# Sequence changes at the binder interface of the Integrator subunit 14 VWFA domain

The target is the VWFA domain of Integrator complex subunit 14 from *Drosophila melanogaster*.

Target sequence: TLIALDASLSMLRPVPGRNEHTYQSLATKGIQHLLDNLTAAGKLEHVALLSYSTTAELKVDFTRDYDQVRQAVKKVEPVDKACLMSMLKAVVSIMSPWGNQNILQVVVFTD

Starting binder, a minibinder: GPDELERVRLRVPVEAPPGVSVAQEVLRPDRGAPLFVGTLRWTPATRPSPEALERILLEARRDARRRVAAELAQ

Predicted complex (target, then binder):
């Protein structure tokens, strides 16, 4: 599973009606929940973290060490604007070596 | 509790290319504006282009935004 996290400045906005949350804080909670579910399922899946704004950066390569992913999510600093095409080009490139043996999954968190 | 996030899966009427599937969810604090969570799945043999994946994601997100906007207008 590849997690693609929108790291654009729009993610710093407070959620309308809920000033205690930003879109980034919701995404962080959503990612933590996804990792908790994978942990409960036995940590069978490898997870990678890709952040994107105008460019995309692989923050954590595929691992079963979900704590590494949890810590990396906390260190994402939003910049610039979101570019889906930059992210999707990176996704295709990162996922291309995996062969026909695997179903590829990318989960995109964005506002 | 008050920090609970509602996760709602939306049925998205988006035509995906053969071998690609899309799911769209929203995460929201109770009645707040949503964060969009889009899931794409495919096999490597399908080899979808970034442009095809972008089209699917944008269509799914647009439909989800319309549904959320309609819900909030009630």
């Amino acid at each position: 599973t590849l997690i693609a996290l929108d790291a654009s400045l729009s993610m710093l906005r407070p959620v309308p009606g809920r000033n205690e949350h930003t879109y980034q804080s919701l995404a962080t909670k959503g990612i933590q929940h996804l990792l908790d579910n994978l942990t409960a399922a036995g940590k069978l899946e490898h997870v990678a973290l890709l952040s994107y704004s105008t460019t995309a950066e692989l923050k954590v390569d595929f691992t079963r060490d979900y704590d590494q992913v949890r810590q990396a999510v906390k260190k994402v600093e939003p910049v610039d604007k979101a570019c889906l095409m930059s992210m999707l080009k990176a996704v295709v490139s990162i996922m291309s070596p995996w062969g026909n043996q695997n179903i590829l999954q990318v989960v995109v968190f964005t506002d | 509790g008050p920090d609970e996030l509602e996760r709602v899966r939306l049925r998205v009427p988006v035509e995906a290319p053969p071998g690609v599937s899309v799911a769209q969810e929203v995460l929201r604090p109770d009645r707040g504006a949503p964060l969009f969570v889009g899931t794409l799945r495919w096999t490597p043999a399908t080899r979808p282009s970034p442009e095809a994946l972008e089209r699917i994601l944008l269509e799914a997100r647009r439909d989800a935004r319309r549904r959320v906007a309609a819900e909030l207008a009630q």

The structures and the binding outcomes described here are all computed by a structure prediction model; none has been measured.

## The pairing strand and the start of the helix

The starting binder serves as the first parent, the term used throughout for the best binder so far. With R41Q, the hold of the binder on the target is predicted to be unchanged. R41 lies on the binder's fourth strand, where it rests against target residues I103 and Q105 and hydrogen-bonds to Q105. Q41 keeps all of these contacts, while neighbouring L40 loses its packing against V106. Glutamine is also polar, which may be why the positive charge can be spared here. The parent stays as it was.

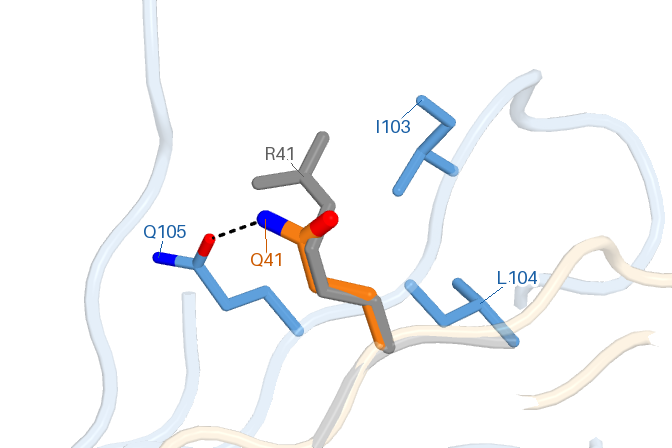
Close-up of R41Q, with the old side chain in gray, the new one in orange and target residues I103, L104 and Q105 in blue. These views use one predicted model apiece and draw its polar contacts as dashes; some don't hold up in repeat predictions, and the text doesn't count them.

As for L53F, the binder is predicted to end up binding about as well as before. L53 sits near the start of the binder's first helix and lies against L88 of the target. F53 keeps L88 and adds V92, while W42 gains a contact with Q105 and R47 one with V92. Both side chains are hydrophobic and suit this greasy patch, so the larger ring probably adds little that leucine does not already supply. The change is not kept.

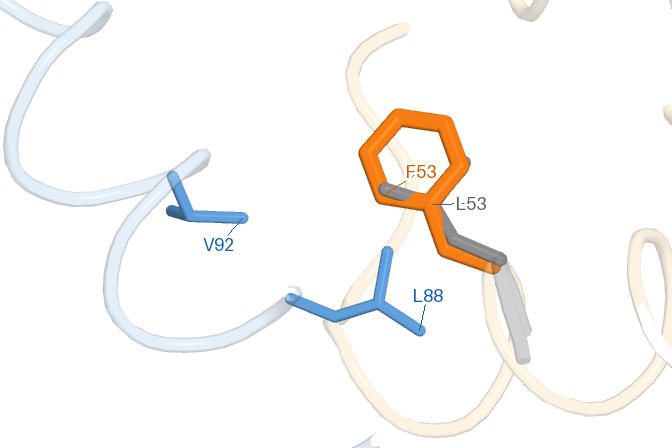
Close-up of L53F beside target residues L88 and V92.

Incorporating V37A, W42R and T43S together is predicted to reduce affinity greatly. In the parent, all three residues belong to the fourth strand. V37 lies against F109 of the target, and T43 makes only slight contact with N102 and I103. W42 covers V91, M95, L104 and V106 and pairs with L104 through the backbone. The mutant has no dependable predicted placement on the target, so its new contacts cannot be described. A charged arginine suits that hydrophobic pocket poorly and may contribute, but the three changes cannot be told apart. The parent is retained.

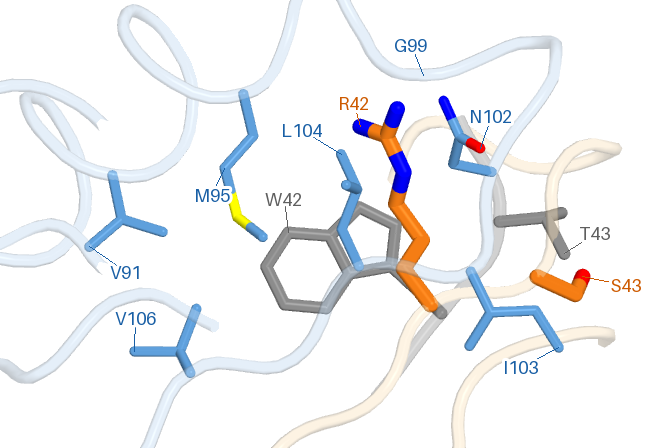
Close-up of W42R and T43S, with target residues V91, M95, G99, N102, I103, L104 and V106.

## The loop before the strand, and the strand itself

With P29M, the hold of the binder on the target is predicted to tighten. Residue 29 is in the loop leading to the fourth strand. P29 touches V15, R18, H21 and L26 of the target; M29 gives up V15 and R18, keeps H21 and L26, and reaches K29. Elsewhere, P2 forms a backbone hydrogen bond to R18, D3 forms a salt bridge with R18, and L35 reaches M11. Methionine's longer, flexible hydrophobic chain plausibly suits this surface better than proline's compact ring. M29 is carried forward in the new parent.

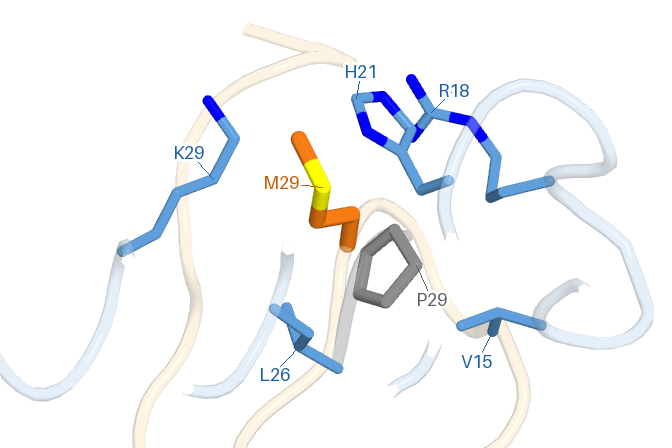
Close-up of P29M, with target residues V15, R18, H21, L26 and K29.

As for L40Y, the binder is predicted to end up binding worse. L40, on the fourth strand, pairs with V106 of the target through the backbone. Y40 preserves that pairing and adds packing against V108. Other gains are R7 against H33, a D30 salt bridge with R18, and A33 against Y23. In exchange, M29 loses K29, L35 loses F109 and W42 loses V91. The bulkier, partly polar tyrosine may fit less well than leucine, at the expense of hydrophobic contacts nearby. L40 stays.

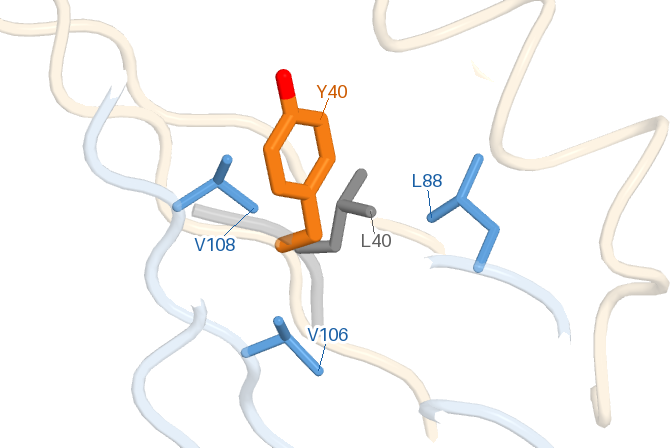
Close-up of L40Y, with target residues L88, V106 and V108.

## The helix and the inner strand

Incorporating P48A, E54A and R61P together is predicted to reduce affinity greatly. P48, in the loop before the first helix, has only a slight contact with V92 of the target. E54, within the helix, lies against L84, M85 and L88. R61, further along, packs against T110 and hydrogen-bonds to it. Once again the mutant has no reliable predicted placement. Proline tends to disrupt helices, so R61P is a plausible contributor, but nothing here isolates it from the other two changes. None is adopted.

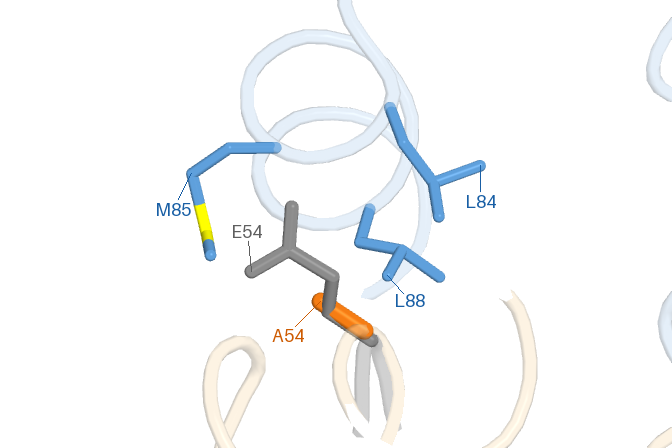
Close-up of E54A, with target residues L84, M85 and L88.

With E51I, the hold of the binder on the target is predicted to be unchanged. E51 is in the first turn of the helix, where it packs against M85 of the target. I51 touches M85 only lightly. Swapping a charged side chain for a hydrophobic one makes so little difference that this contact probably carries little weight. The parent keeps E51.

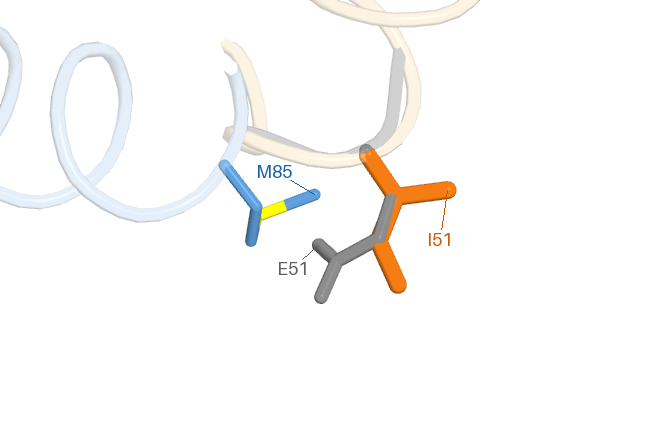
Close-up of E51I beside target residue M85.

As for L27V, the binder is predicted to end up binding worse. L27, on the binder's third strand, lies against F109 of the target, whereas V27 contacts L26 instead. D30 gains a salt bridge with R18 and F36 gains packing against T110. However, D3 loses its own salt bridge with R18, and L35 loses both M11 and F109. Valine is smaller than leucine, which may be why it no longer fills the space beside F109. L27 remains in the parent.

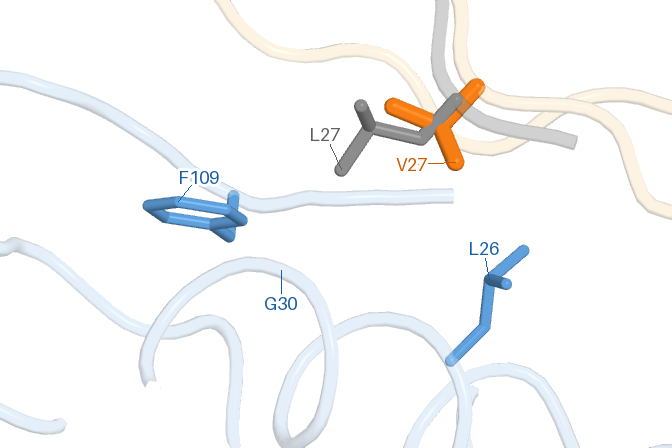
Close-up of L27V, with target residues L26, G30 and F109.

## The turn between strand and helix

Incorporating P44G is predicted to boost affinity. P44 is in the loop after the fourth strand, and its ring lies against N100 and L104 of the target. G44 replaces that packing with backbone-to-backbone hydrogen bonds to N100 and N102, and A45 adds another to N100. D30 also gains a backbone hydrogen bond to R18. On the debit side, D3 comes near the like-charged E20, L35 loses M11 and F109, and R41 loses Q105. Without proline's ring, the glycine backbone is probably freer to pair with the target. G44 joins M29 in the new parent.

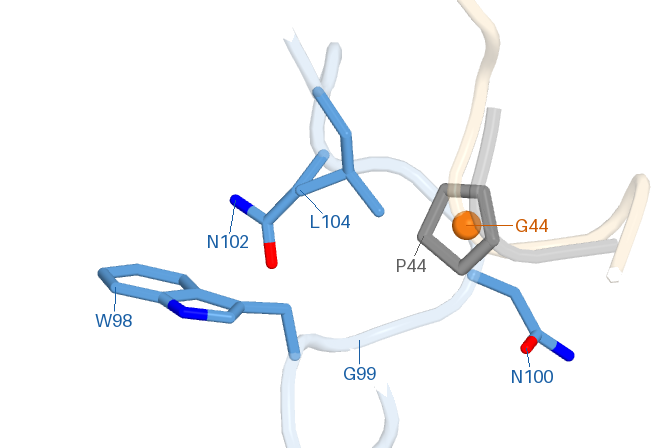
Close-up of P44G, with target residues W98, G99, N100, N102 and L104.

With G44E, the hold of the binder on the target is predicted to loosen. The backbone hydrogen bonds from G44 to N100 and N102 disappear, and E44 packs against G99 instead. D30 trades its backbone hydrogen bond to R18 for a salt bridge, and R41 regains Q105, but L5 loses H33 and M29 loses R18. A large charged side chain seems to suit this turn less well than glycine, which has none. G44 is retained.

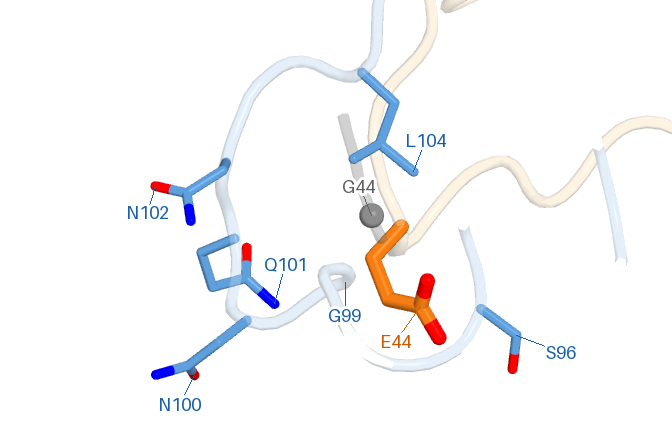
Close-up of G44E, with target residues S96, G99, N100, Q101, N102 and L104.

## The middle of the strand and its approach

As for Q24E, G38F and T39V together, the binder is predicted to end up binding better. Q24, on the third strand, has no lasting contact with the target, and neither does E24. On the fourth strand, F38 keeps the backbone pairing of G38 with V108 and adds packing against T110. V39 keeps the contact of T39 with Q105 and adds V107. L27 gains G30, and L35 gains M11 and D111, although G44 and A45 lose their backbone hydrogen bonds to the target's asparagines. The added hydrophobic surface may help, but the credit cannot be divided among the three changes. All three enter the new parent.

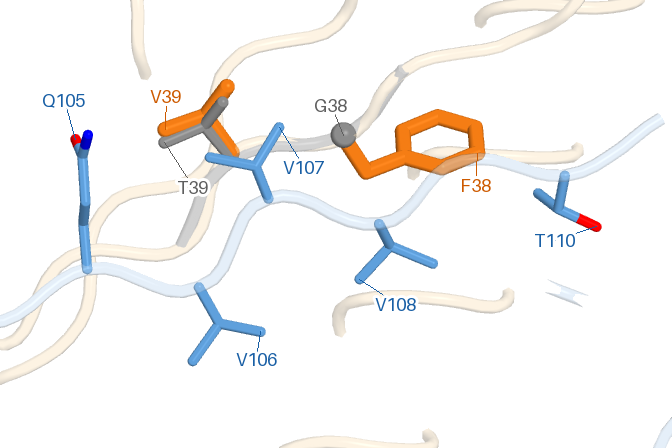
Close-up of G38F and T39V, with target residues Q105, V106, V107, V108 and T110.

Incorporating A33P is predicted to reduce affinity greatly. A33, in the loop before the fourth strand, packs against P16 of the target and pairs with it through the backbone. P33 still packs there, but its backbone hydrogen bond now goes to Y23. G44 and A45 recover their hydrogen bonds to the asparagines, while L27 loses G30 and D30 loses its backbone hydrogen bond to R18. Proline's constrained backbone is probably a poor match for the pairing that alanine allows. A33 stays.

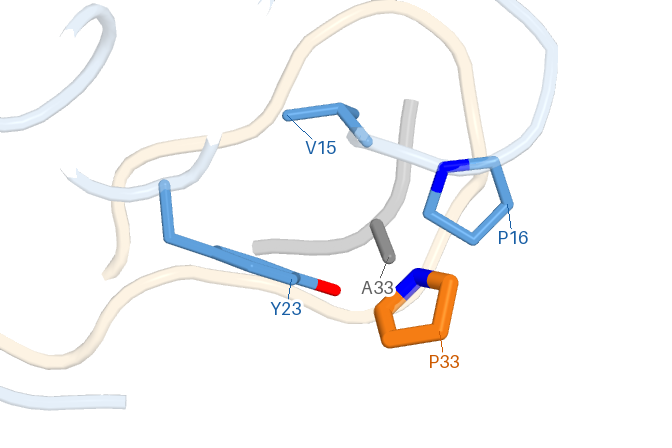
Close-up of A33P, with target residues V15, P16 and Y23.

With F38I, the hold of the binder on the target is predicted to loosen greatly. I38 keeps the backbone pairing with V108 but loses the packing of F38 against T110. L27 also loses G30, while the R65 side chain gains a hydrogen bond to the backbone of D111. Isoleucine is hydrophobic but lacks the aromatic ring, which may matter here. Even so, these modest contact changes do not fully explain so large a predicted loss. F38 is kept.

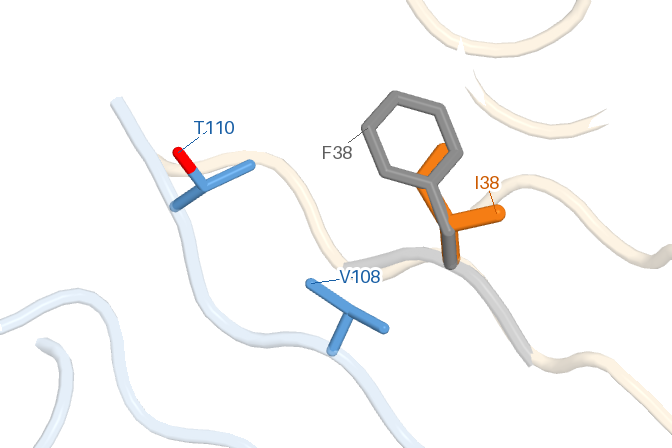
Close-up of F38I, with target residues V108 and T110.

As for V39T, which restores the residue of the starting binder, the mutant is predicted to end up binding better. T39 keeps Q105 of the target but gives up V107. G44 regains its backbone hydrogen bonds to N100 and N102, and A45 its bond to N100, while L57 loses L88. Threonine's polar group may be better suited than valine to a place beside Q105. T39 enters the new parent, alongside E24 and F38.

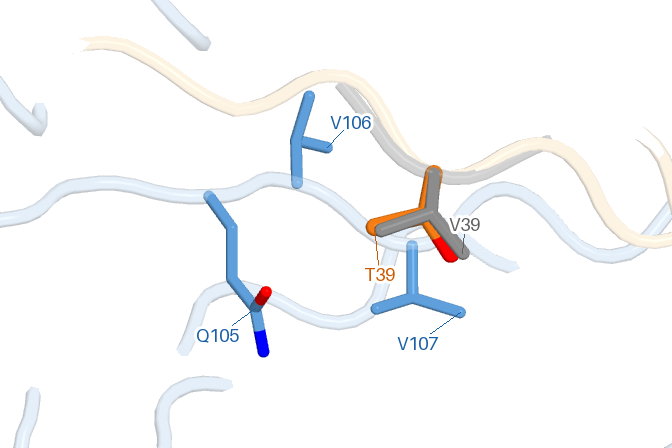
Close-up of V39T, with target residues Q105, V106 and V107.

## The turn and the helix revisited

Incorporating A45P is predicted to reduce affinity. A45 follows G44 in the turn, where it packs against N100 of the target and pairs with it through the backbone. P45 has no lasting contact with the target. F36 gains T110, but L5 loses H33, L27 loses G30 and W42 loses L104. As a proline, residue 45 is probably less able to take part in backbone pairing. The parent keeps A45.

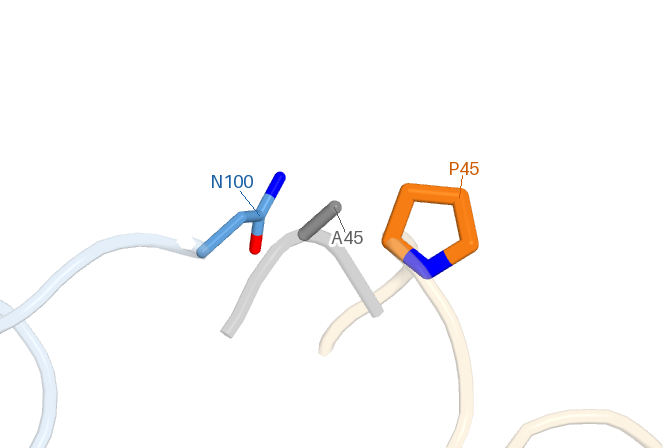
Close-up of A45P beside target residue N100.

With E54P, the hold of the binder on the target is predicted to loosen greatly. P54 lies against M85 and L88 of the target, just as E54 does. The side chains of R47 and R65 gain hydrogen bonds to the backbones of G99 and D111, and L57 gains L88. L27 loses G30, and G44 loses its bonds to N100 and N102. The contacts at residue 54 itself explain nothing; proline's tendency to break helices is a likelier reason. E54 is retained.

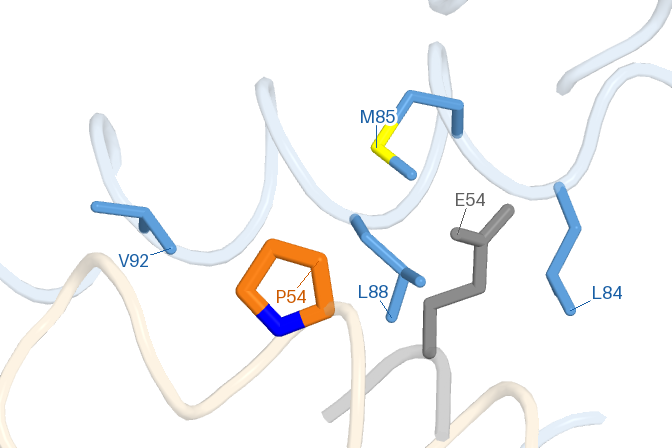
Close-up of E54P, with target residues L84, M85, L88 and V92.

The best binder overall is therefore the parent carrying Q24E, P29M, G38F and P44G, with threonine at position 39 as at the start. It is predicted to bind far better than the starting binder.

Final binder: GPDELERVRLRVPVEAPPGVSVAEEVLRMDRGAPLFVFTLRWTGATRPSPEALERILLEARRDARRRVAAELAQ

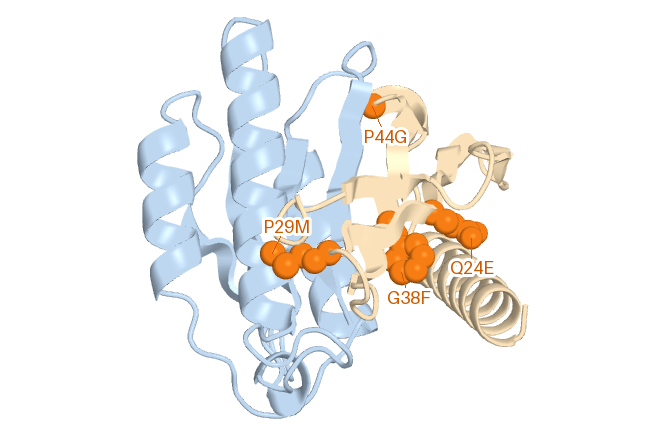
The whole final complex, with the target in pale blue, the binder in pale orange and the side chains that differ from the start shown as orange spheres.

## What this target asks of a binder

The predictions favor a strand that pairs with the target's edge from L104 to T110, through binder residues 36, 38, 40 and 42. Along it, position 38 favors phenylalanine over isoleucine, although the original gain from glycine came with other changes. Position 39 favors threonine over valine, and position 40 leucine over tyrosine. Position 41 accepts arginine or glutamine. W42 fills a hydrophobic pocket and looks worth keeping, though its replacement was tried only in company.

Around the strand, leucine is favored over valine at position 27 and methionine over proline at position 29. Position 33 calls for alanine rather than proline. In the turn, glycine at 44 and alanine at 45 allow backbone pairing with N100 and N102; proline is disfavored at both positions, as is glutamate at 44.

On the helix, position 53 needs a hydrophobic side chain facing L88, and leucine and phenylalanine serve equally. Position 51 is tolerant. Proline is best avoided at position 54 and is suspect at 61, where it was not tested alone. Acidic D3 beside R18 looks favorable, but no change tested it directly.